A lysine flanked by a glutamate and an aspartate marked the binding site on the target, a c-type cytochrome from unclassified Betaproteobacteria. This charged loop lay between a helical lysine and a second loop bearing lysine, histidine and alanine.

Target sequence: MRQIGLIAVLAGLGWTPLVHAQAEAVLKKDGCLKCHSVSAEKDGPSYKSVATKYKGNKEAMGKLEGELKKGMVGDKKHAAFKGSDAELKQVVEYILSR

Starting antibody Fv: VH: EVQLEQSGAELMKPGASVKISCKATGYTFTGFTMEWIKQRPGHSLEWIGEIEPEEGSAYYNEKVKGKVTFTADASSNTAYMQLSSLTSEDSAVYYCARISFDADYWGQGTTLTVSS VL: DIELTQSPATLSVTPGDSVSLSCRASQSVDFFLHWYQQKSHESPRLLIKYVSNLMSGIPSRFSGSGSGTDFTLSINSVETEDFGVYFCQQNDEYLYTFGGGTKLDIK

Backbone model:
Amino acid sequence: MRQIGLIAVLAGLGWTPLVHAQAEAVLKKDGCLKCHSVSAEKDGPSYKSVATKYKGNKEAMGKLEGELKKGMVGDKKHAAFKGSDAELKQVVEYILSR
Amino acid sequence: EVQLEQSGAELMKPGASVKISCKATGYTFTGFTMEWIKQRPGHSLEWIGEIEPEEGSAYYNEKVKGKVTFTADASSNTAYMQLSSLTSEDSAVYYCARISFDADYWGQGTTLTVSS
Amino acid sequence: DIELTQSPATLSVTPGDSVSLSCRASQSVDFFLHWYQQKSHESPRLLIKYVSNLMSGIPSRFSGSGSGTDFTLSINSVETEDFGVYFCQQNDEYLYTFGGGTKLDIK
């Protein structure tokens, strides 16, 4: 019996709004939403456009976590993520799921 | 080609309200934040705020609290800025702009004159 | 509010001269400093984002440098189309602010 469907359904029905709210709170607390939004392009790319760029890329989590921790995205300076590693993973998972 | 076309010049009395429009063409209107910027004669640029058109979420410069309201109409691809309780300090050119990480596009500006 | 102070207020030059325009912030803005150009009777346009990144279509004679509180826009060999007003702008802190501008005039 695959529990993936039940976990995904529970996450989709009961937990997805709470998980999103936690990640959104971290994004707000750390000032990310000054330059990014989920759906609109602004000073930085939208999180939807980031998720589209990395769709199907199994290395995207590690790449983005590393870049945000170091304060470098590709060859460009970016604000370094200041929160915990757990918060960083939570935020990157949220961004890539948009 | 991306274009932002603003409504025409306004001559207003103190205490009135005015609504300035910014019609967008050449791109997906709801995919970009719209900025509003004020420039008084002989002064620098002043950021008024921004709107995310899809959800209507607006962010304002605290100095314009209660004076300015942003709205957006996705069906007409038009953003609006309403100014209320006009004073002579509101006399300026007002720009809408789409400013993103890779490009910027500006309206032509709307001149507002408030005089008694 | 983060105050941005630009100097000089006006700079009169001959085409072919090289110039530097200063922008100083009242507190650090890290690298969140941008430059705009506004020609007479025109809307502003963005020249440089994040201190040194030229926008597409901006000539390479423009360059930016600095960090923290002290920033410079340089124009190597000014051309006649470069005359106008230059503004710095910060978006490190909410309530984005612009400098007072430097007017680049023909001598």

Numbering is sequential along each chain; binder residues are labelled heavy or light, and all others belong to the target. All structures and outcomes came from computation, and none was measured in an experiment.

At the start, heavy CDR-H1 formed backbone hydrogen bonds with Glu41, and heavy Glu50 paired with Lys42. Light Lys49, Tyr50 and Asn91 made polar contacts with Asp43. Each candidate was built on and compared with the incumbent, the best design so far.

## Candidate 1

Heavy Gly31→Val altered a backbone partner of Glu41. It came with heavy Glu52→Thr, light Asp30→Tyr and light Asn53→Gln, at positions that grazed Ser37 and Lys42, Lys77, and Lys76 respectively. Predicted binding was reduced, and no reliable complex emerged. A branched valine may have strained the glycine's backbone geometry, but no replacement could be singled out.

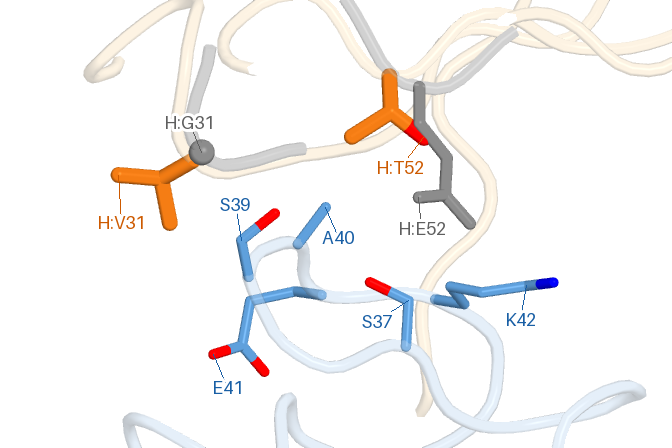
Heavy Gly31→Val and Glu52→Thr near target Ser37, Glu41 and Lys42, with old side chains gray, new ones orange and target residues blue. Dashes in these pictures mark polar contacts in a single prediction; only those that persist from model to model count as bonds in the text.

## Candidate 2

Heavy Ile99→Asn changed a CDR-H3 residue that only brushed Lys42 and Asp43. The candidate came out behind in the prediction, with its placement uncertain. So little contact hardly explained the loss; the hydrophobic isoleucine may have supported the loop's shape.

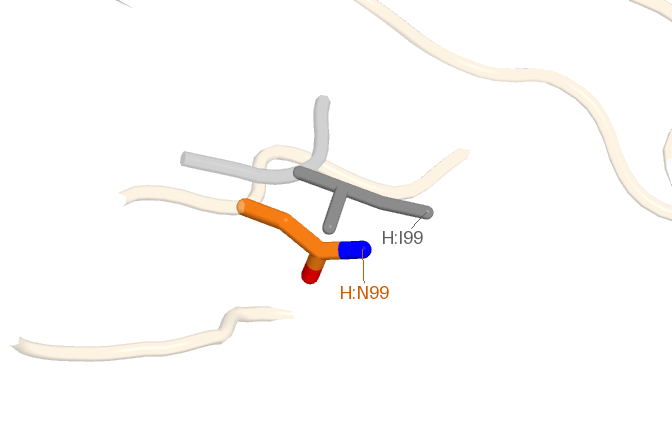
Heavy Ile99→Asn, with no target residue close enough to draw.

## Candidate 3

Light Phe32→Glu replaced a CDR-L1 ring that skimmed Ala79, and light Lys49→Tyr removed a framework salt bridge to Asp43. Predicted binding was essentially unchanged, and the incumbent stayed. Light Glu32 paired with Lys34 and light Asp30 with Lys82, while light Tyr50 lost its hydrogen bond to Asp43. The new charge pairs plausibly offset the lost bonds.

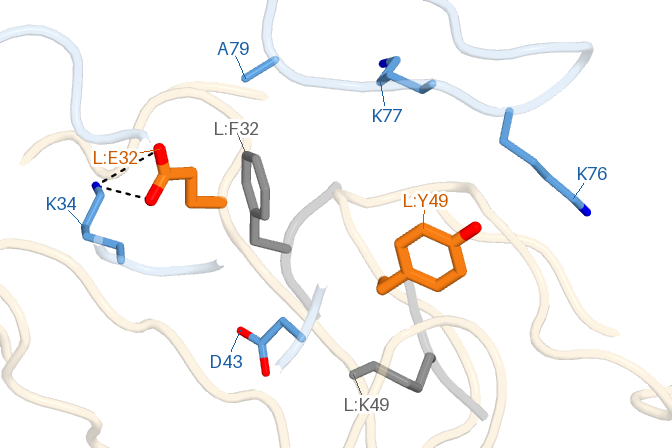
Light Phe32→Glu and Lys49→Tyr with target Lys34, Asp43, Lys76 and Ala79.

## Candidate 4

Heavy Phe32→Met and light Phe31→Val replaced rings that lay against Glu41 and against Lys77 and His78, respectively. Predicted affinity held level, so neither was kept. The methionine still rested on Glu41, and the valine met Lys77 and Ala79, while light Phe32 and Asn53 gained contacts along that loop. Nonpolar packing apparently sufficed without the rings.

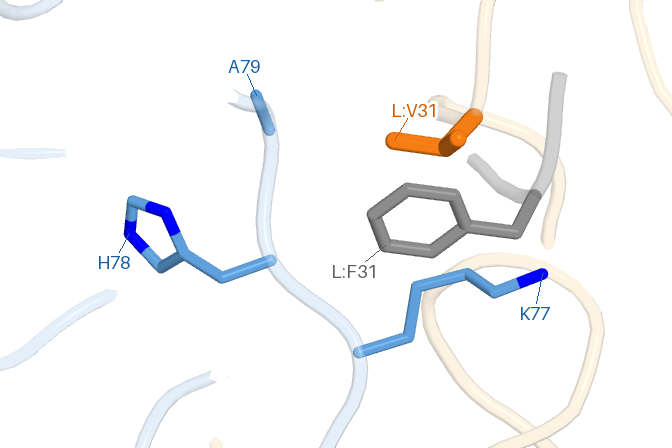
Light Phe31→Val beside target Lys77, His78 and Ala79.

## Candidate 5

Light Glu93→Asp shortened a CDR-L3 acid at the fringe of Lys34. The result was a predicted gain, and this became the incumbent. The aspartate still made only glancing contact, so the contacts did not explain the gain. A shorter, less flexible acid may have held its charge more favorably near the lysine.

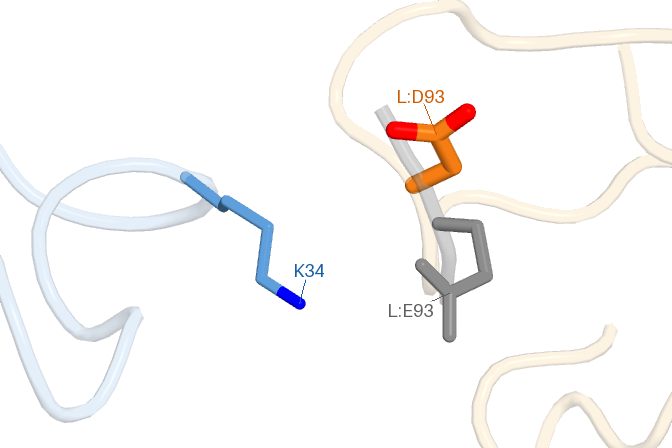
Light Glu93→Asp near target Lys34.

## Candidate 6

Heavy Ile99→Glu and light Asp93→Glu altered slight contacts with Lys42 and Asp43 and with Lys34. Light Phe31→Trp enlarged the ring against Lys77, His78 and Ala79, and light Lys49→Asn removed the salt bridge to Asp43. Predicted affinity decreased sharply, leaving no dependable binding mode. A charge in place of heavy Ile99 was a suspect, given candidate 2, though the set also undid the previous gain.

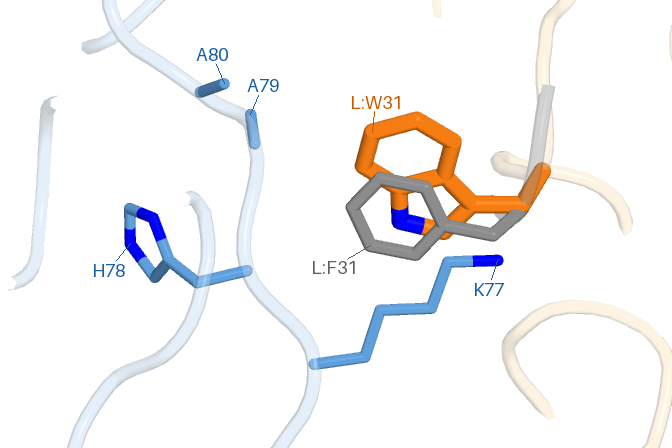
Light Phe31→Trp beside target Lys77, His78, Ala79 and Ala80.

## Candidate 7

Light Phe31→Gly removed the side chain that covered Lys77, His78 and Ala79. This alone brought a large predicted loss, and the complex could not be modelled with confidence. Since valine had been tolerated in candidate 4, the position probably needed some nonpolar bulk, or a backbone less flexible than glycine's.

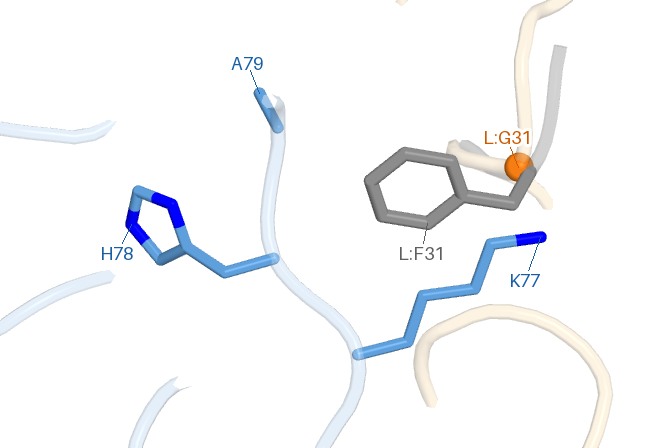
Light Phe31→Gly, laid onto the incumbent's pose, with target Lys77, His78 and Ala79.

## Candidate 8

Heavy Phe101→Val shrank a CDR-H3 residue that, in the incumbent's model, touched Lys76 and made a backbone hydrogen bond with Asp43. Light Ser52→Asp changed a position with no lasting contact. Predicted binding was improved, and both were carried forward.

The valine nestled against Glu41, Gly44 and Pro45, and its backbone bonded to Glu41 and Lys42. Heavy Ser100 and light Lys49 and Tyr50 also gained contacts with this loop, while light Asp52 stayed clear. A compact side chain may have helped seat CDR-H3, although the pair was never separated.

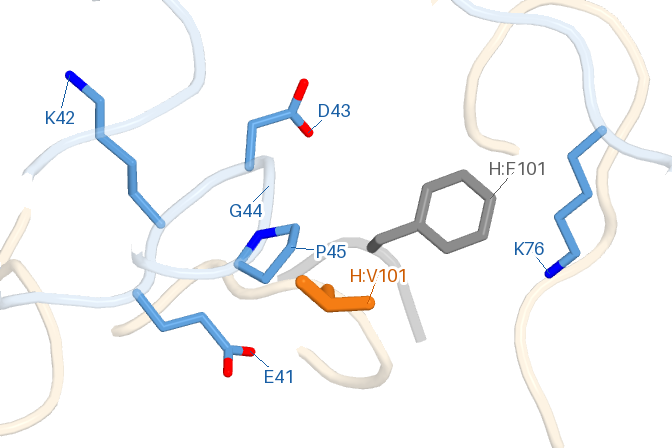
Heavy Phe101→Val with target Glu41 through Pro45 and Lys76.

## Candidate 9

Heavy Thr33→Glu changed a residue that lay against Lys42 and shared a backbone hydrogen bond with Glu41. Heavy Val101→Met lengthened the side chain beside Gly44 and Pro45. The candidate was expected to be a weaker binder. The glutamate kept its predecessor's contacts and reached Ser37 and Ala40, but the methionine lost the valine's packing and backbone bonds. That retreat probably outweighed the additions.

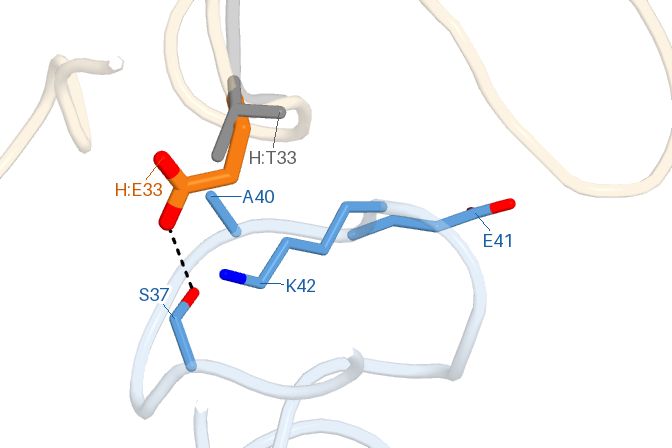
Heavy Thr33→Glu with target Ser37, Ala40, Glu41 and Lys42.

## Candidate 10

Heavy Ser100→Gly and heavy Asp102→Thr altered CDR-H3 residues that respectively pressed on and grazed Glu41. Predicted affinity increased, and the pair entered the incumbent. Yet contacts thinned: the glycine only skirted the loop, the threonine stood clear, and heavy Val101 lost its backbone bond to Lys42. Less repulsion from Glu41 or a more relaxed turn might have accounted for the gain.

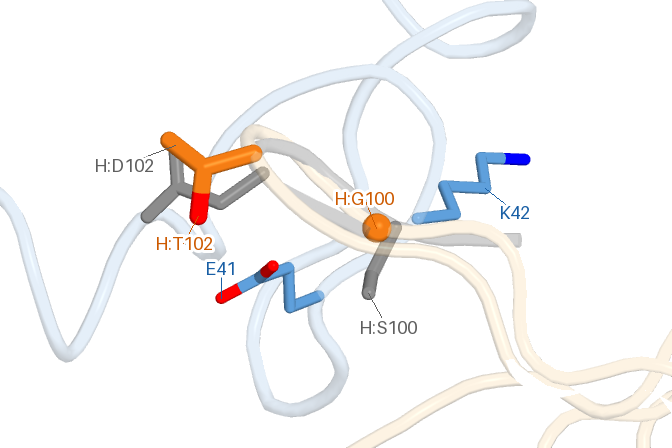
Heavy Ser100→Gly and Asp102→Thr near target Glu41 and Lys42.

## Candidate 11

Heavy Ile99→Val trimmed a single carbon from the residue at the edge of Lys42 and Asp43. Predicted binding was greatly reduced, with no trustworthy docking. Both polar asparagine and nonpolar valine had now lost ground, suggesting that isoleucine's exact size and shape mattered, perhaps for packing beneath CDR-H3.

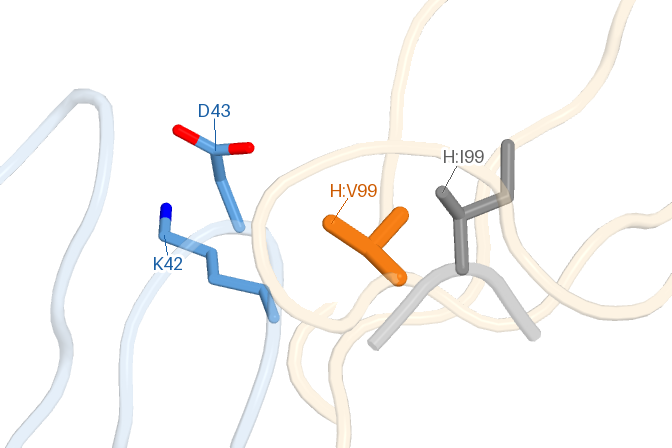
Heavy Ile99→Val, laid onto the incumbent's pose, with target Lys42 and Asp43.

## Candidate 12

Heavy Thr33→Val, at the contact with Glu41 and Lys42, was combined with heavy Ile99→Val beside Lys42 and Asp43. The candidate fell far behind in the prediction and found no convincing placement. The replacement of heavy Ile99 had done as much alone, so this said little about its partner.

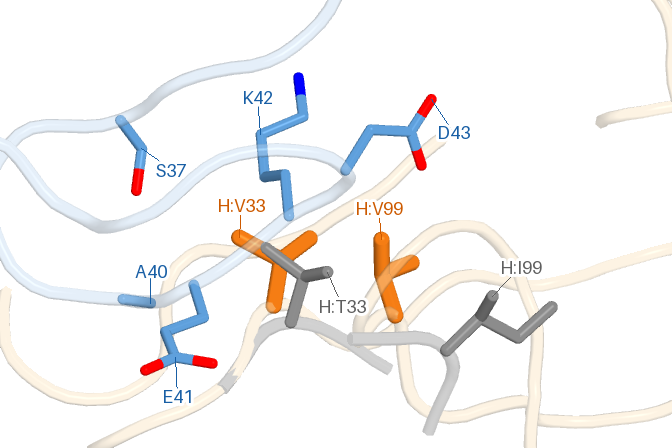
Heavy Thr33→Val and Ile99→Val with target Ser37 and Ala40 through Asp43.

## Candidate 13

Heavy Thr33→Val was tried alone, exchanging a hydroxyl for a methyl next to Glu41 and Lys42. Predicted binding was about the same, and the incumbent remained. The valine preserved the backbone bond to Glu41 and the packing against Lys42, and also touched Ala40. The hydroxyl thus seemed dispensable.

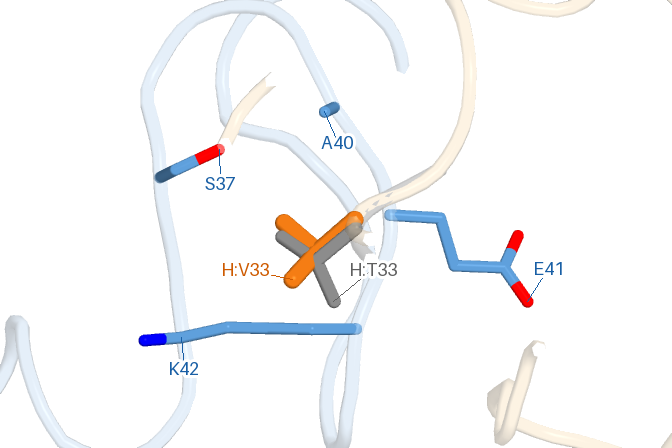
Heavy Thr33→Val with target Ser37, Ala40, Glu41 and Lys42.

## Candidate 14

Heavy Gly31→Ser and heavy Thr33→Trp enlarged both CDR-H1 residues whose backbones bonded to Glu41, the latter also touching Lys42. A large predicted loss followed, and the binding mode was unresolved. Tryptophan may have crowded this close backbone approach, or the glycine may have been needed, as suspected in candidate 1.

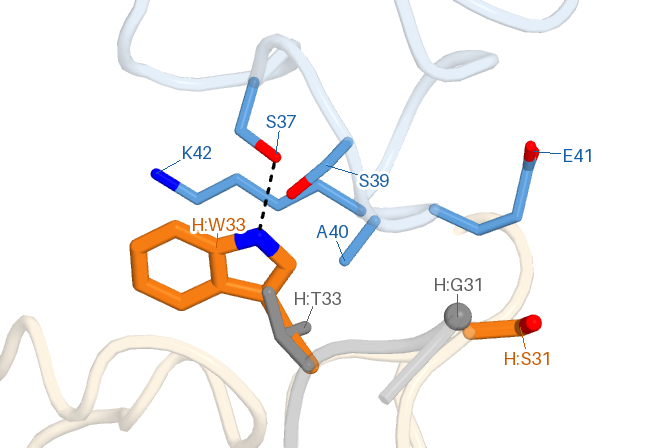
Heavy Thr33→Trp and Gly31→Ser with target Ser37 and Ser39 through Lys42.

## Candidate 15

Heavy Phe32→Lys and light Tyr94→Asp put complementary charges where rings had rested against Glu41 and Lys34. The candidate was expected to be a much weaker binder. The lysine did form a salt bridge with Glu41, but the aspartate scarcely reached Lys34, and light Phe32 left Ala79. An exposed ion pair, which competes with water, probably could not repay the lost packing.

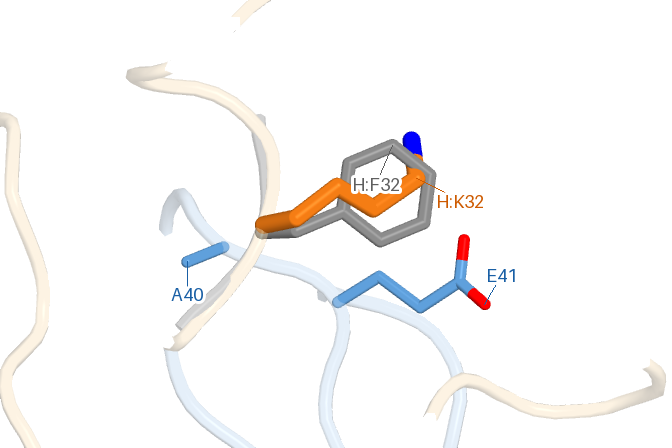
Heavy Phe32→Lys near target Ala40 and Glu41.

## Candidate 16

Light Phe31→Trp enlarged the ring against Lys77 and His78, while light Asp92→Tyr changed a residue whose backbone bonded to Lys34. Predicted affinity hardly moved, and neither was adopted. The backbone bond survived, as it needed no particular side chain. The tryptophan reached Ala79 while light Phe32 lost it, apparently an even trade, which made tryptophan an unlikely sole cause of the loss in candidate 6.

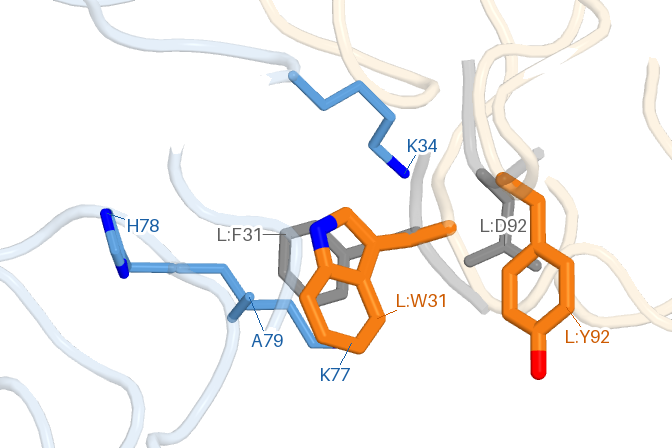
Light Phe31→Trp and Asp92→Tyr with target Lys34, Lys77, His78 and Ala79.

## Candidate 17

Heavy Thr33→Val returned beside Glu41 and Lys42, with heavy Asp104→Arg at a position lacking steady contact. Light Asn91→Arg and light Tyr96→Phe replaced hydrogen-bond partners of Asp43 and the Lys34 backbone. The set came out ahead in the prediction and became the incumbent.

Light Arg91 lay against Asp43 and formed a salt bridge, while light Lys49 and Tyr50 lost their bonds to it. Heavy Arg104 grazed Asp43, and light Phe96 packed against Lys34. Heavy Ile99 closed onto Lys42 and Asp43, and heavy Val101 regained its backbone bond to Lys42. Positive charge around Asp43 was a plausible driver, but only heavy Thr33→Val had been tested alone, with a neutral result.

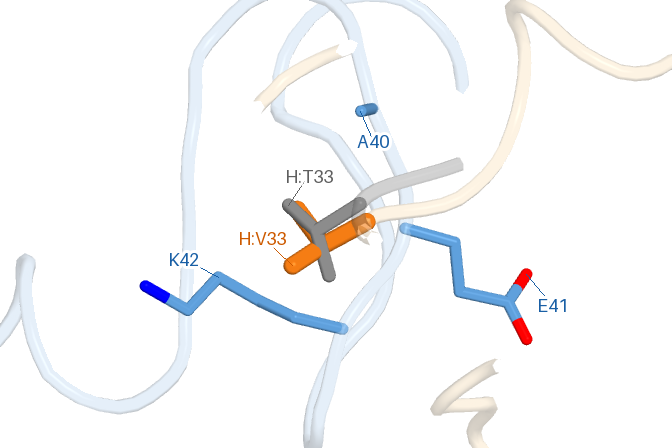
Heavy Thr33→Val with target Ala40, Glu41 and Lys42.

## Candidate 18

Heavy Phe32→His and heavy Val33→Ile altered the contacts with Glu41 and Lys42. Heavy Val101→Phe restored a ring beside Gly44 and Pro45, and light Phe32→Lys replaced one against Ala79. Predicted affinity decreased, and the incumbent stood. The heavy-chain positions kept their contacts, while the lysine largely withdrew from Ala79. Lost packing or repulsion from nearby target lysines may have contributed, but the contacts did not settle the cause.

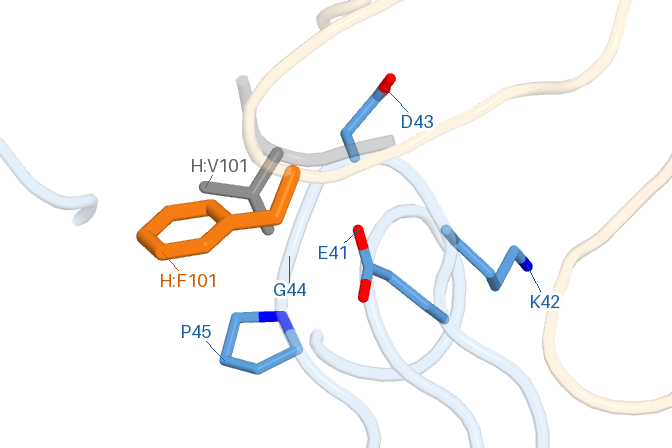
Heavy Val101→Phe with target Glu41 through Pro45.

## What the predictions favored

Candidate 17, carrying the replacements from candidates 5, 8 and 10, was the best design overall. Its predicted binding was far better than the start's, with moderate confidence in the modelled interface.

Final Fv: VH: EVQLEQSGAELMKPGASVKISCKATGYTFTGFVMEWIKQRPGHSLEWIGEIEPEEGSAYYNEKVKGKVTFTADASSNTAYMQLSSLTSEDSAVYYCARIGVTARYWGQGTTLTVSS VL: DIELTQSPATLSVTPGDSVSLSCRASQSVDFFLHWYQQKSHESPRLLIKYVDNLMSGIPSRFSGSGSGTDFTLSINSVETEDFGVYFCQQRDDYLFTFGGGTKLDIK

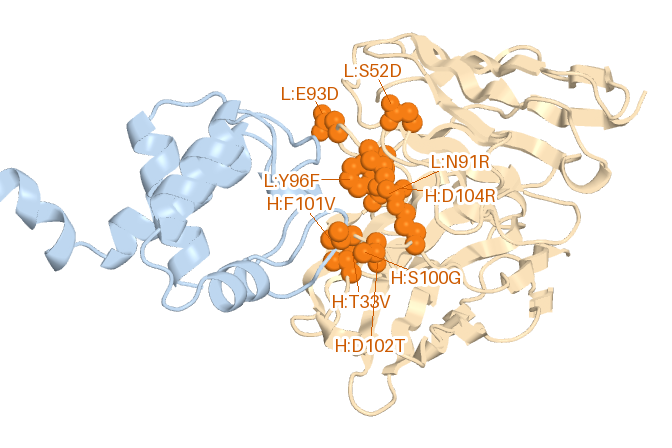
The final complex, with the target pale blue, the binder pale orange and side chains differing from the start as orange spheres.

The predictions favored a close grip on the loop from Glu41 to Pro45. Heavy Gly31, Val33 and Val101 supplied backbone hydrogen bonds, with heavy Phe32 covering Glu41. Threonine or valine suited heavy position 33, isoleucine suited heavy 99, and the gains in CDR-H3 came with compact residues at heavy 100 to 102.

Salt bridges in the best model were accompanied by packing. Heavy Glu50 met Lys42, light Arg91 met Asp43, and light Asp93 now paired with Lys34, against which light Tyr94 and Phe96 also rested. Light Phe31 and Phe32 covered Lys77 through Ala79, with nonpolar side chains of varied size tolerated at light 31.

The clearest things to avoid were replacing heavy Ile99 and putting glycine at light 31. On evidence from combined replacements only, the predictions also disfavored enlarging heavy Gly31, putting tryptophan at heavy 33 or longer side chains at heavy 101, and trading the rings at heavy 32 and light 94 for charges.